Biochemist: How does the starting minibinder sit on its target, the glycine cleavage system H protein from Fretibacterium?

Target: MNFKADVSYTKTHEWAKKNGNVVVVGVDDYAQGALGDIVYVELPDVGATTKAGAAFGSLESTKAVSDLNAPVSGKVVKVNEALADSPDLVNSDPYGAAWMVEIEVPDDKDFEALMKVDAYKEYVKTLDH

Starting binder: SNADAEAARQAETRKKIHQVSGPLMDWLKKLIAENGGVVDEKVIKIIYEKFPAFAEEMVAKYGLTPDEVETLKKMMKNFLRLQ

Structural biologist: The structures and outcomes here are all computed predictions, not measurements. On binder helix 1, Arg14 rests on target Ala55 and Gly57, while Ile17, His18 and Ser21 gather around target Glu60, and Met25 and Lys29 reach target Thr62. On helix 3, Thr71, Met75 and Asn78 cover the target strand bearing Val39 and Tyr40.

Biochemist: Is the binder predicted to bind better or worse after changing glutamine 10 to glutamate, glutamine 19 to lysine, serine 21 to histidine and asparagine 78 to valine?

Structural biologist: Worse, by prediction, and without a reliable pose. Ser21 originally hydrogen-bonds to target Glu60, and Asn78 to the backbone of target Val39, a bond valine's side chain cannot make. Gln10 grazes target Glu42 and Asp45, which might repel glutamate, while Gln19 has no steady contact. No single substitution can be blamed.

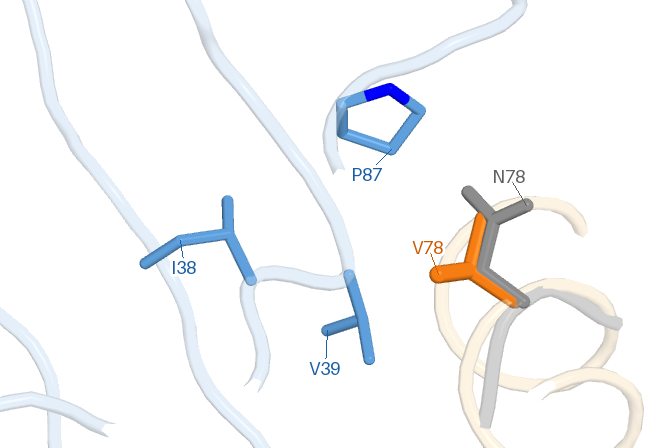
Asparagine 78 to valine, overlaid on the earlier pose, with the old side chain gray, the new one orange and target Ile38, Val39 and Pro87 blue. Throughout, dashed lines are the polar contacts of just the one model drawn; the text counts only contacts that most of the models share.

Biochemist: Does arginine 14 to histidine, with methionine 75 to tyrosine, favour modelled binding or disfavour it?

Structural biologist: Disfavours it in the model, relative to the reference, our best design so far and still the starting one. Met75 fits against target Val39, Tyr40 and Glu60, where a rigid ring may be awkward, and histidine lacks arginine's reach. The variant's own contacts are uncertain.

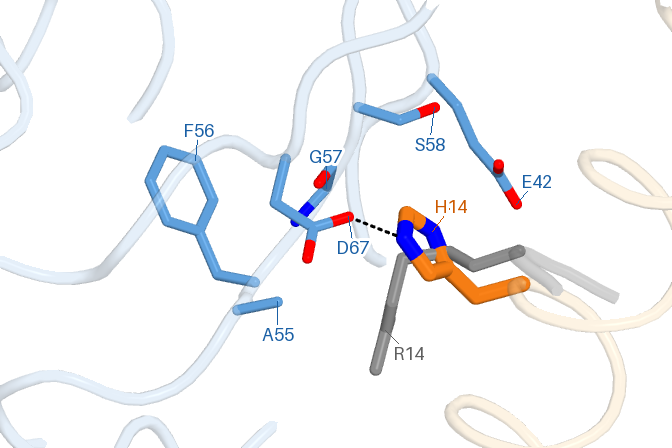
Arginine 14 to histidine, with target Glu42, Ala55 and Gly57.

Biochemist: Is leucine 82 to glutamate expected to bring stronger binding than the reference's?

Structural biologist: No, predicted binding weakens. Leu82 lies against target Asp37. No dependable pose emerges, but placing one carboxylate beside another plausibly causes repulsion.

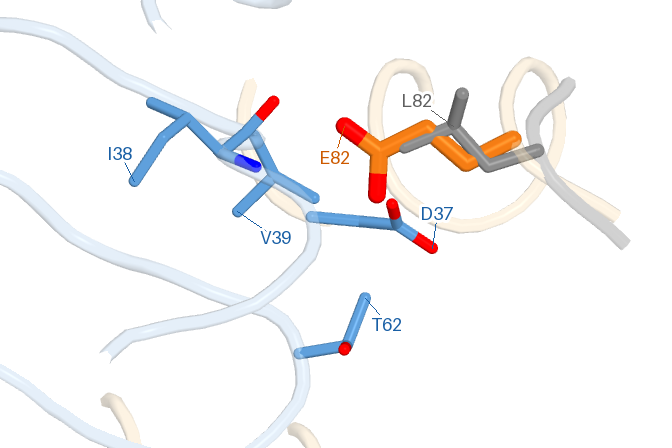
Leucine 82 to glutamate, overlaid on the earlier pose, with target Asp37 and Ile38.

Biochemist: Would computed binding be better or worse after arginine 14 to tryptophan?

Structural biologist: Worse, the prediction suggests. Arginine's flexible chain lies over target Ala55 and Gly57. Tryptophan adds bulk and removes a positive charge facing an acidic target; either could matter, though its placement is unresolved.

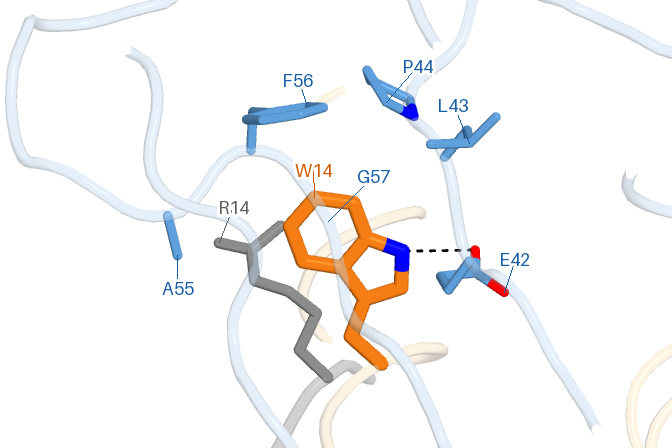
Arginine 14 to tryptophan, with target Glu42, Ala55 and Gly57.

Biochemist: Does arginine 14 to histidine alone favour predicted binding or disfavour it?

Structural biologist: Disfavours it, as modelled, again leaving the pose unsettled. With both a small and a large ring faring worse, I infer that this site prefers arginine's charge or flexible reach.

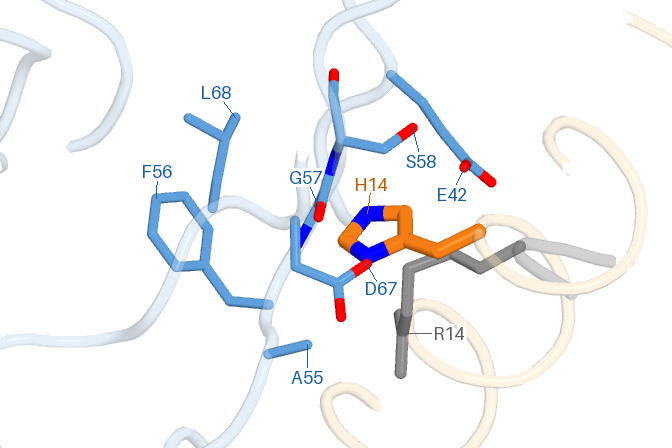
Arginine 14 to histidine, overlaid on the earlier pose, with target Glu42, Gly57 and Ser58.

Biochemist: Is arginine 81 to lysine expected to strengthen binding?

Structural biologist: No, predicted binding roughly matches the reference, which keeps arginine. Arg81 forms a salt bridge with target Asp88, whereas lysine only brushes target Asp85. That particular bridge seems dispensable, at least when the positive charge remains.

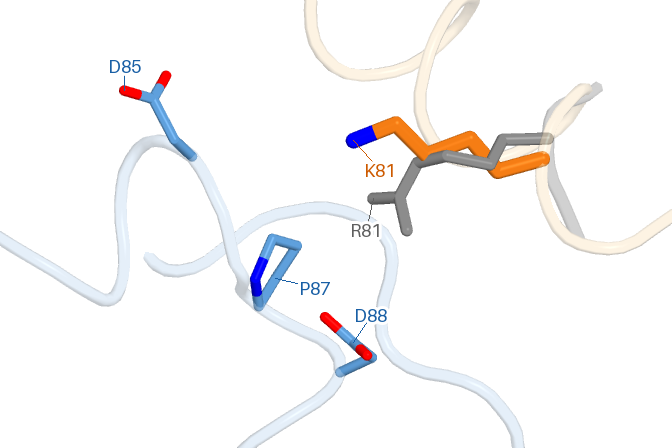
Arginine 81 to lysine, with target Asp85, Pro87 and Asp88.

Biochemist: Better or worse after threonine 71 to isoleucine and methionine 75 to glutamine?

Structural biologist: Predicted to be worse, with no trustworthy placement. Both original residues touch target Tyr40. Glutamine may be too polar for methionine's largely hydrophobic seat, but this round cannot separate the substitutions.

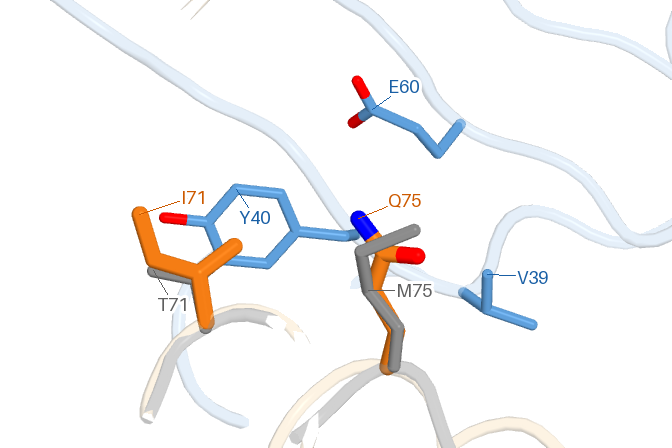
Methionine 75 to glutamine and threonine 71 to isoleucine, with target Val39, Tyr40 and Glu60.

Biochemist: Do arginine 14 to leucine and histidine 18 to aspartate favour computed binding or disfavour it?

Structural biologist: They are expected to disfavour it. His18 hydrogen-bonds to target Glu60 and Asp67 and leans on target Val65. Aspartate would face both acids just as position 14 loses its positive charge. Repulsion is only an inference, since the new pose is uncertain.

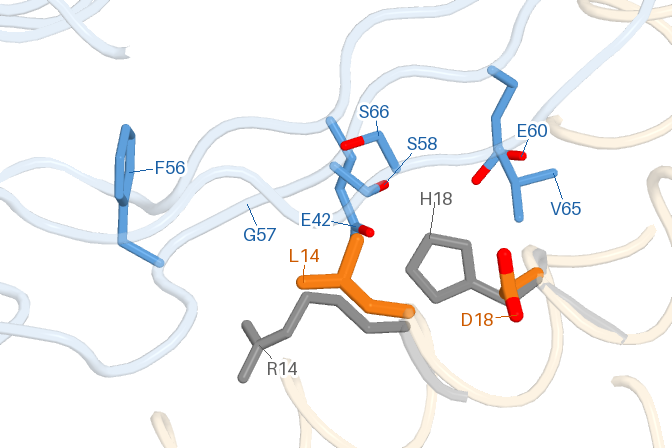
Arginine 14 to leucine and histidine 18 to aspartate, overlaid on the earlier pose, with target Gly57, Glu60 and Val65.

Biochemist: Is stronger binding predicted from methionine 25 to asparagine, methionine 75 to tyrosine, asparagine 78 to glutamine and phenylalanine 79 to tryptophan?

Structural biologist: No, computed binding weakens, and no clear pose results. Met25 and Phe79 originally nestle against target Thr62. Asparagine offers less hydrophobic surface, larger side chains at 75 and 79 could crowd the interface, and a longer amide at 78 might miss the target backbone. Their separate effects are unknown.

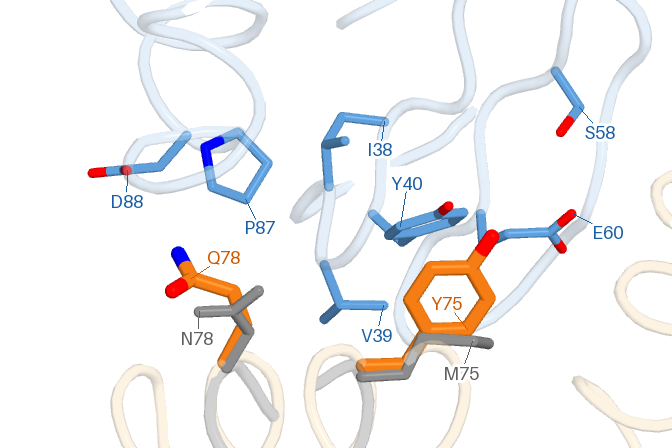
Methionine 75 to tyrosine and asparagine 78 to glutamine, overlaid on the earlier pose, with target Val39, Tyr40 and Pro87.

Biochemist: Is it expected to bind better or worse after threonine 71 to isoleucine and leucine 82 to glutamine?

Structural biologist: Better, by prediction, and both enter the reference. Ile71 keeps the contact with target Tyr40, offering the ring a more hydrophobic partner. Position 82 trades packing against target Asp37 for a hydrogen bond to the backbone of target Ile38; unlike glutamate, glutamine is neutral and can donate one.

Elsewhere, binder Arg14 and Lys74 gain salt bridges to target Glu42 and Asp85 respectively, and Phe79 reaches target Val39. The credit belongs to the pair.

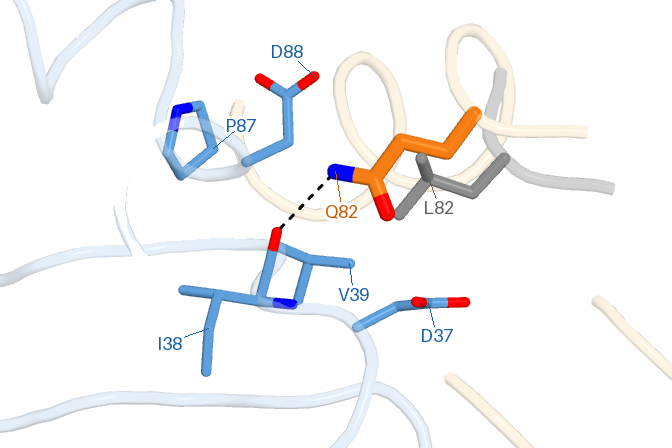
Leucine 82 to glutamine, with target Asp37, Ile38 and Asp88.

Biochemist: Do glutamate 6 to phenylalanine and methionine 75 to leucine favour predicted binding or disfavour it?

Structural biologist: They strongly disfavour it in the model, and the binder cannot be placed reliably. Glu6 sits near the like-charged target Asp45, so losing its charge seems an unlikely cause. Phenylalanine's bulk could be responsible, or leucine's branching where Met75 meets target Tyr40 and Glu60.

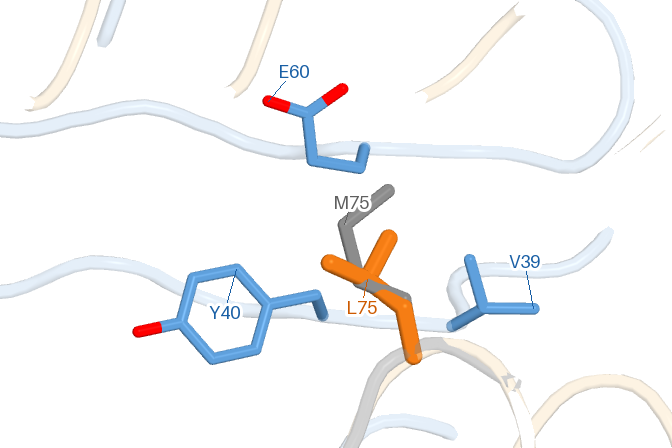
Methionine 75 to leucine, with target Val39, Tyr40 and Glu60.

Biochemist: Is glutamine 10 to lysine expected to give stronger binding than the reference's?

Structural biologist: Yes, stronger binding is predicted, and Lys10 is carried forward. Glutamine only skims target Glu42, Pro44 and Asp45, while lysine forms a salt bridge with that aspartate. As the sole substitution, it gives good evidence that this acidic patch welcomes positive charge.

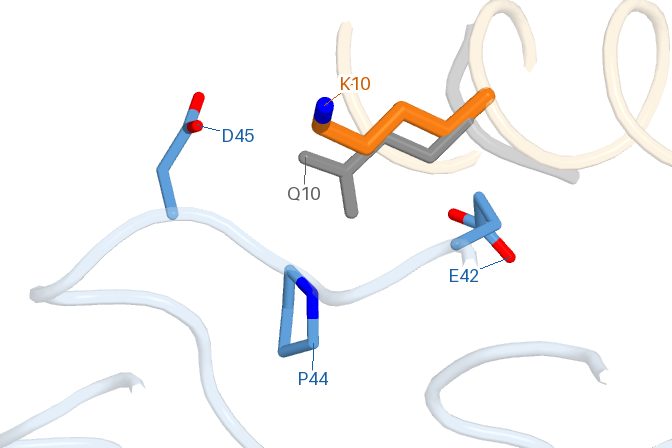
Glutamine 10 to lysine, with target Glu42, Pro44 and Asp45.

Biochemist: Better or worse after lysine 16 to leucine and methionine 75 to isoleucine?

Structural biologist: Worse, as computed. Position 16 has no steady target contact either way. Ile75 still touches target Val39 and Tyr40 but loses target Glu60, and binder Arg81 loses a hydrogen bond to the backbone of target Asp85. Methionine's longer, unbranched chain may span this site better, although Leu16 could contribute.

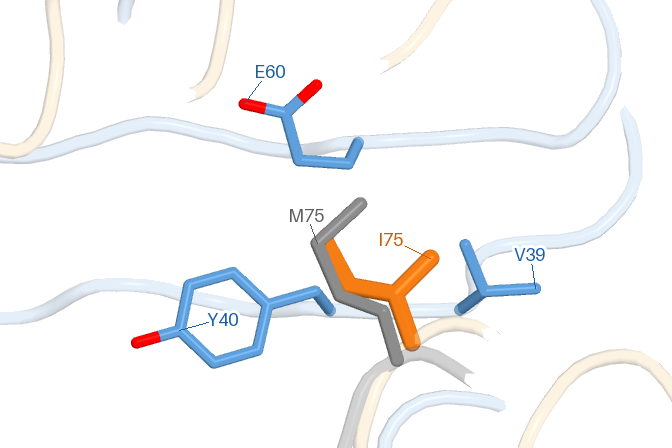
Methionine 75 to isoleucine, with target Val39, Tyr40 and Glu60.

Biochemist: Do alanine 3 to proline and lysine 29 to tyrosine favour modelled binding or disfavour it?

Structural biologist: They favour it in the prediction, and both join the reference. Position 3 makes no lasting target contact before or after, and Tyr29, like lysine, only grazes target Thr62. The contacts don't explain this gain.

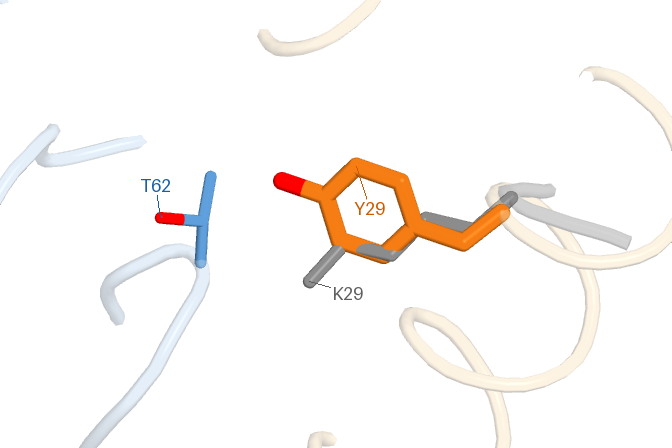
Lysine 29 to tyrosine, with target Thr62.

Biochemist: Are isoleucine 17 to histidine and lysine 74 to phenylalanine predicted to strengthen binding?

Structural biologist: No, modelled binding weakens sharply, leaving no credible pose. Ile17 rests against target Glu60, while Lys74 lies along target Tyr40 and pairs with target Asp85. Phenylalanine cannot keep that salt bridge, and histidine changes shape and polarity at 17, so either may hurt.

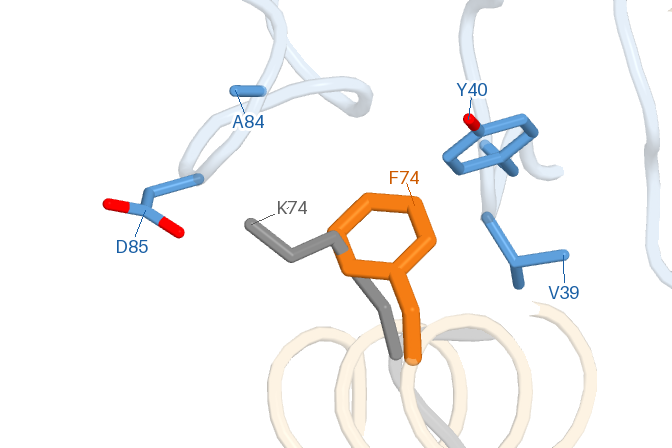
Lysine 74 to phenylalanine, overlaid on the earlier pose, with target Tyr40 and Asp85.

Biochemist: Would computed binding be better or worse after glutamate 6 to alanine, threonine 13 to serine, valine 43 to leucine and lysine 73 to leucine?

Structural biologist: Far better, by prediction, and all four are kept. Ala6 lightly touches target Asp45 without glutamate's like charge. The other three positions have no steady target contact in either design. Binder Pro3 now settles against target Gly47 and Ala48, and Asp4 hydrogen-bonds to the backbone of target Thr49. Relieving repulsion may let the start of helix 1 engage, but no variant isolates that substitution.

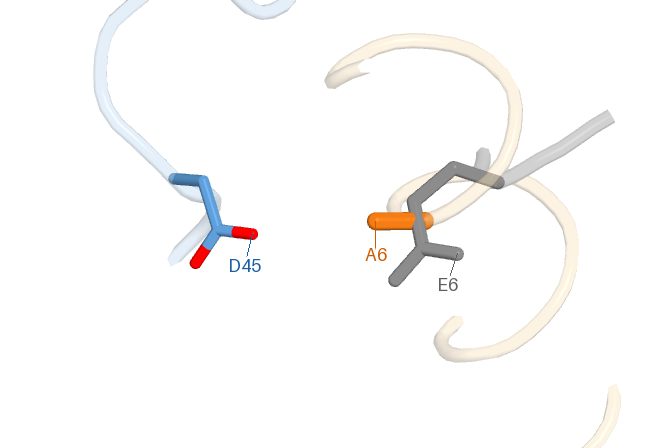
Glutamate 6 to alanine, with target Asp45.

Biochemist: Do lysine 45 to alanine and methionine 76 to proline favour predicted binding or disfavour it?

Structural biologist: They heavily disfavour it in the model, so the reference stands. Neither binder position steadily touches the target, before or after. Yet Pro3 loses target Ala48, and Asp4 and Asn78 lose hydrogen bonds to the target backbone at Thr49 and Ala84. New contacts, Lys10 with target Pro44 and Ser21 with target Glu60, don't compensate. Proline lacks a backbone amide hydrogen and may distort helix 3, though Ala45 could also matter.

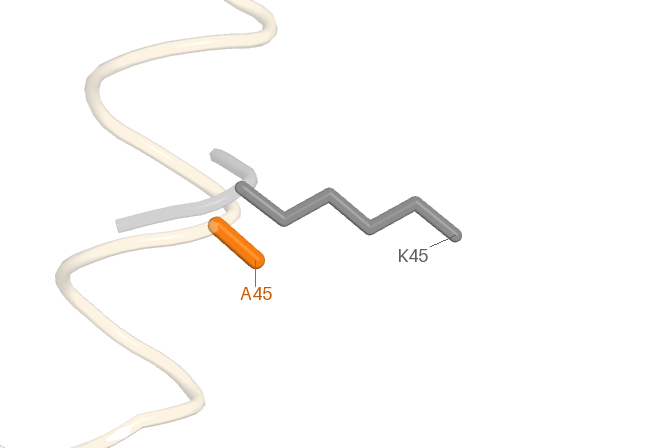
Lysine 45 to alanine, with no target residue near enough to draw.

Biochemist: Which design is best overall?

Structural biologist: The one carrying Pro3, Ala6, Lys10, Ser13, Tyr29, Leu43, Ile71, Leu73 and Gln82. It is predicted to bind far better than the start, with a confidently modelled interface.

Final binder: SNPDAAAARKAESRKKIHQVSGPLMDWLYKLIAENGGVVDEKLIKIIYEKFPAFAEEMVAKYGLTPDEVEILLKMMKNFLRQQ

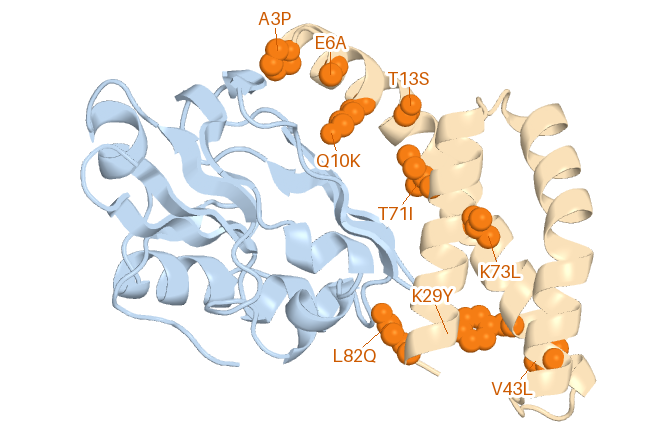
The final complex, with the target pale blue, the binder pale orange and side chains that differ from the start as orange spheres.

Biochemist: What does this target want from a binder?

Structural biologist: The predictions favour long, positive side chains facing its acids: binder Lys10, Arg14 and Lys74 opposite target Asp45, Glu42 and Asp85. They favour hydrogen-bond donors too, with His18 at target Glu60 and Asp67, and the amides of Asn78 and Gln82 at the target backbone.

Hydrophobic packing comes from Ile71 and flexible Met75 at target Tyr40, and from Met25 and Phe79 at target Thr62. A small, neutral residue at 6 accompanies extra contacts from binder Pro3 and Asp4.

The predictions argue against rings at 14, an acid at 82 and, less directly, acids at 6, 10 or 18 and proline within helix 3. Every variant replacing Met75 also fares worse in prediction, always alongside other substitutions, so keeping methionine is the cautious choice.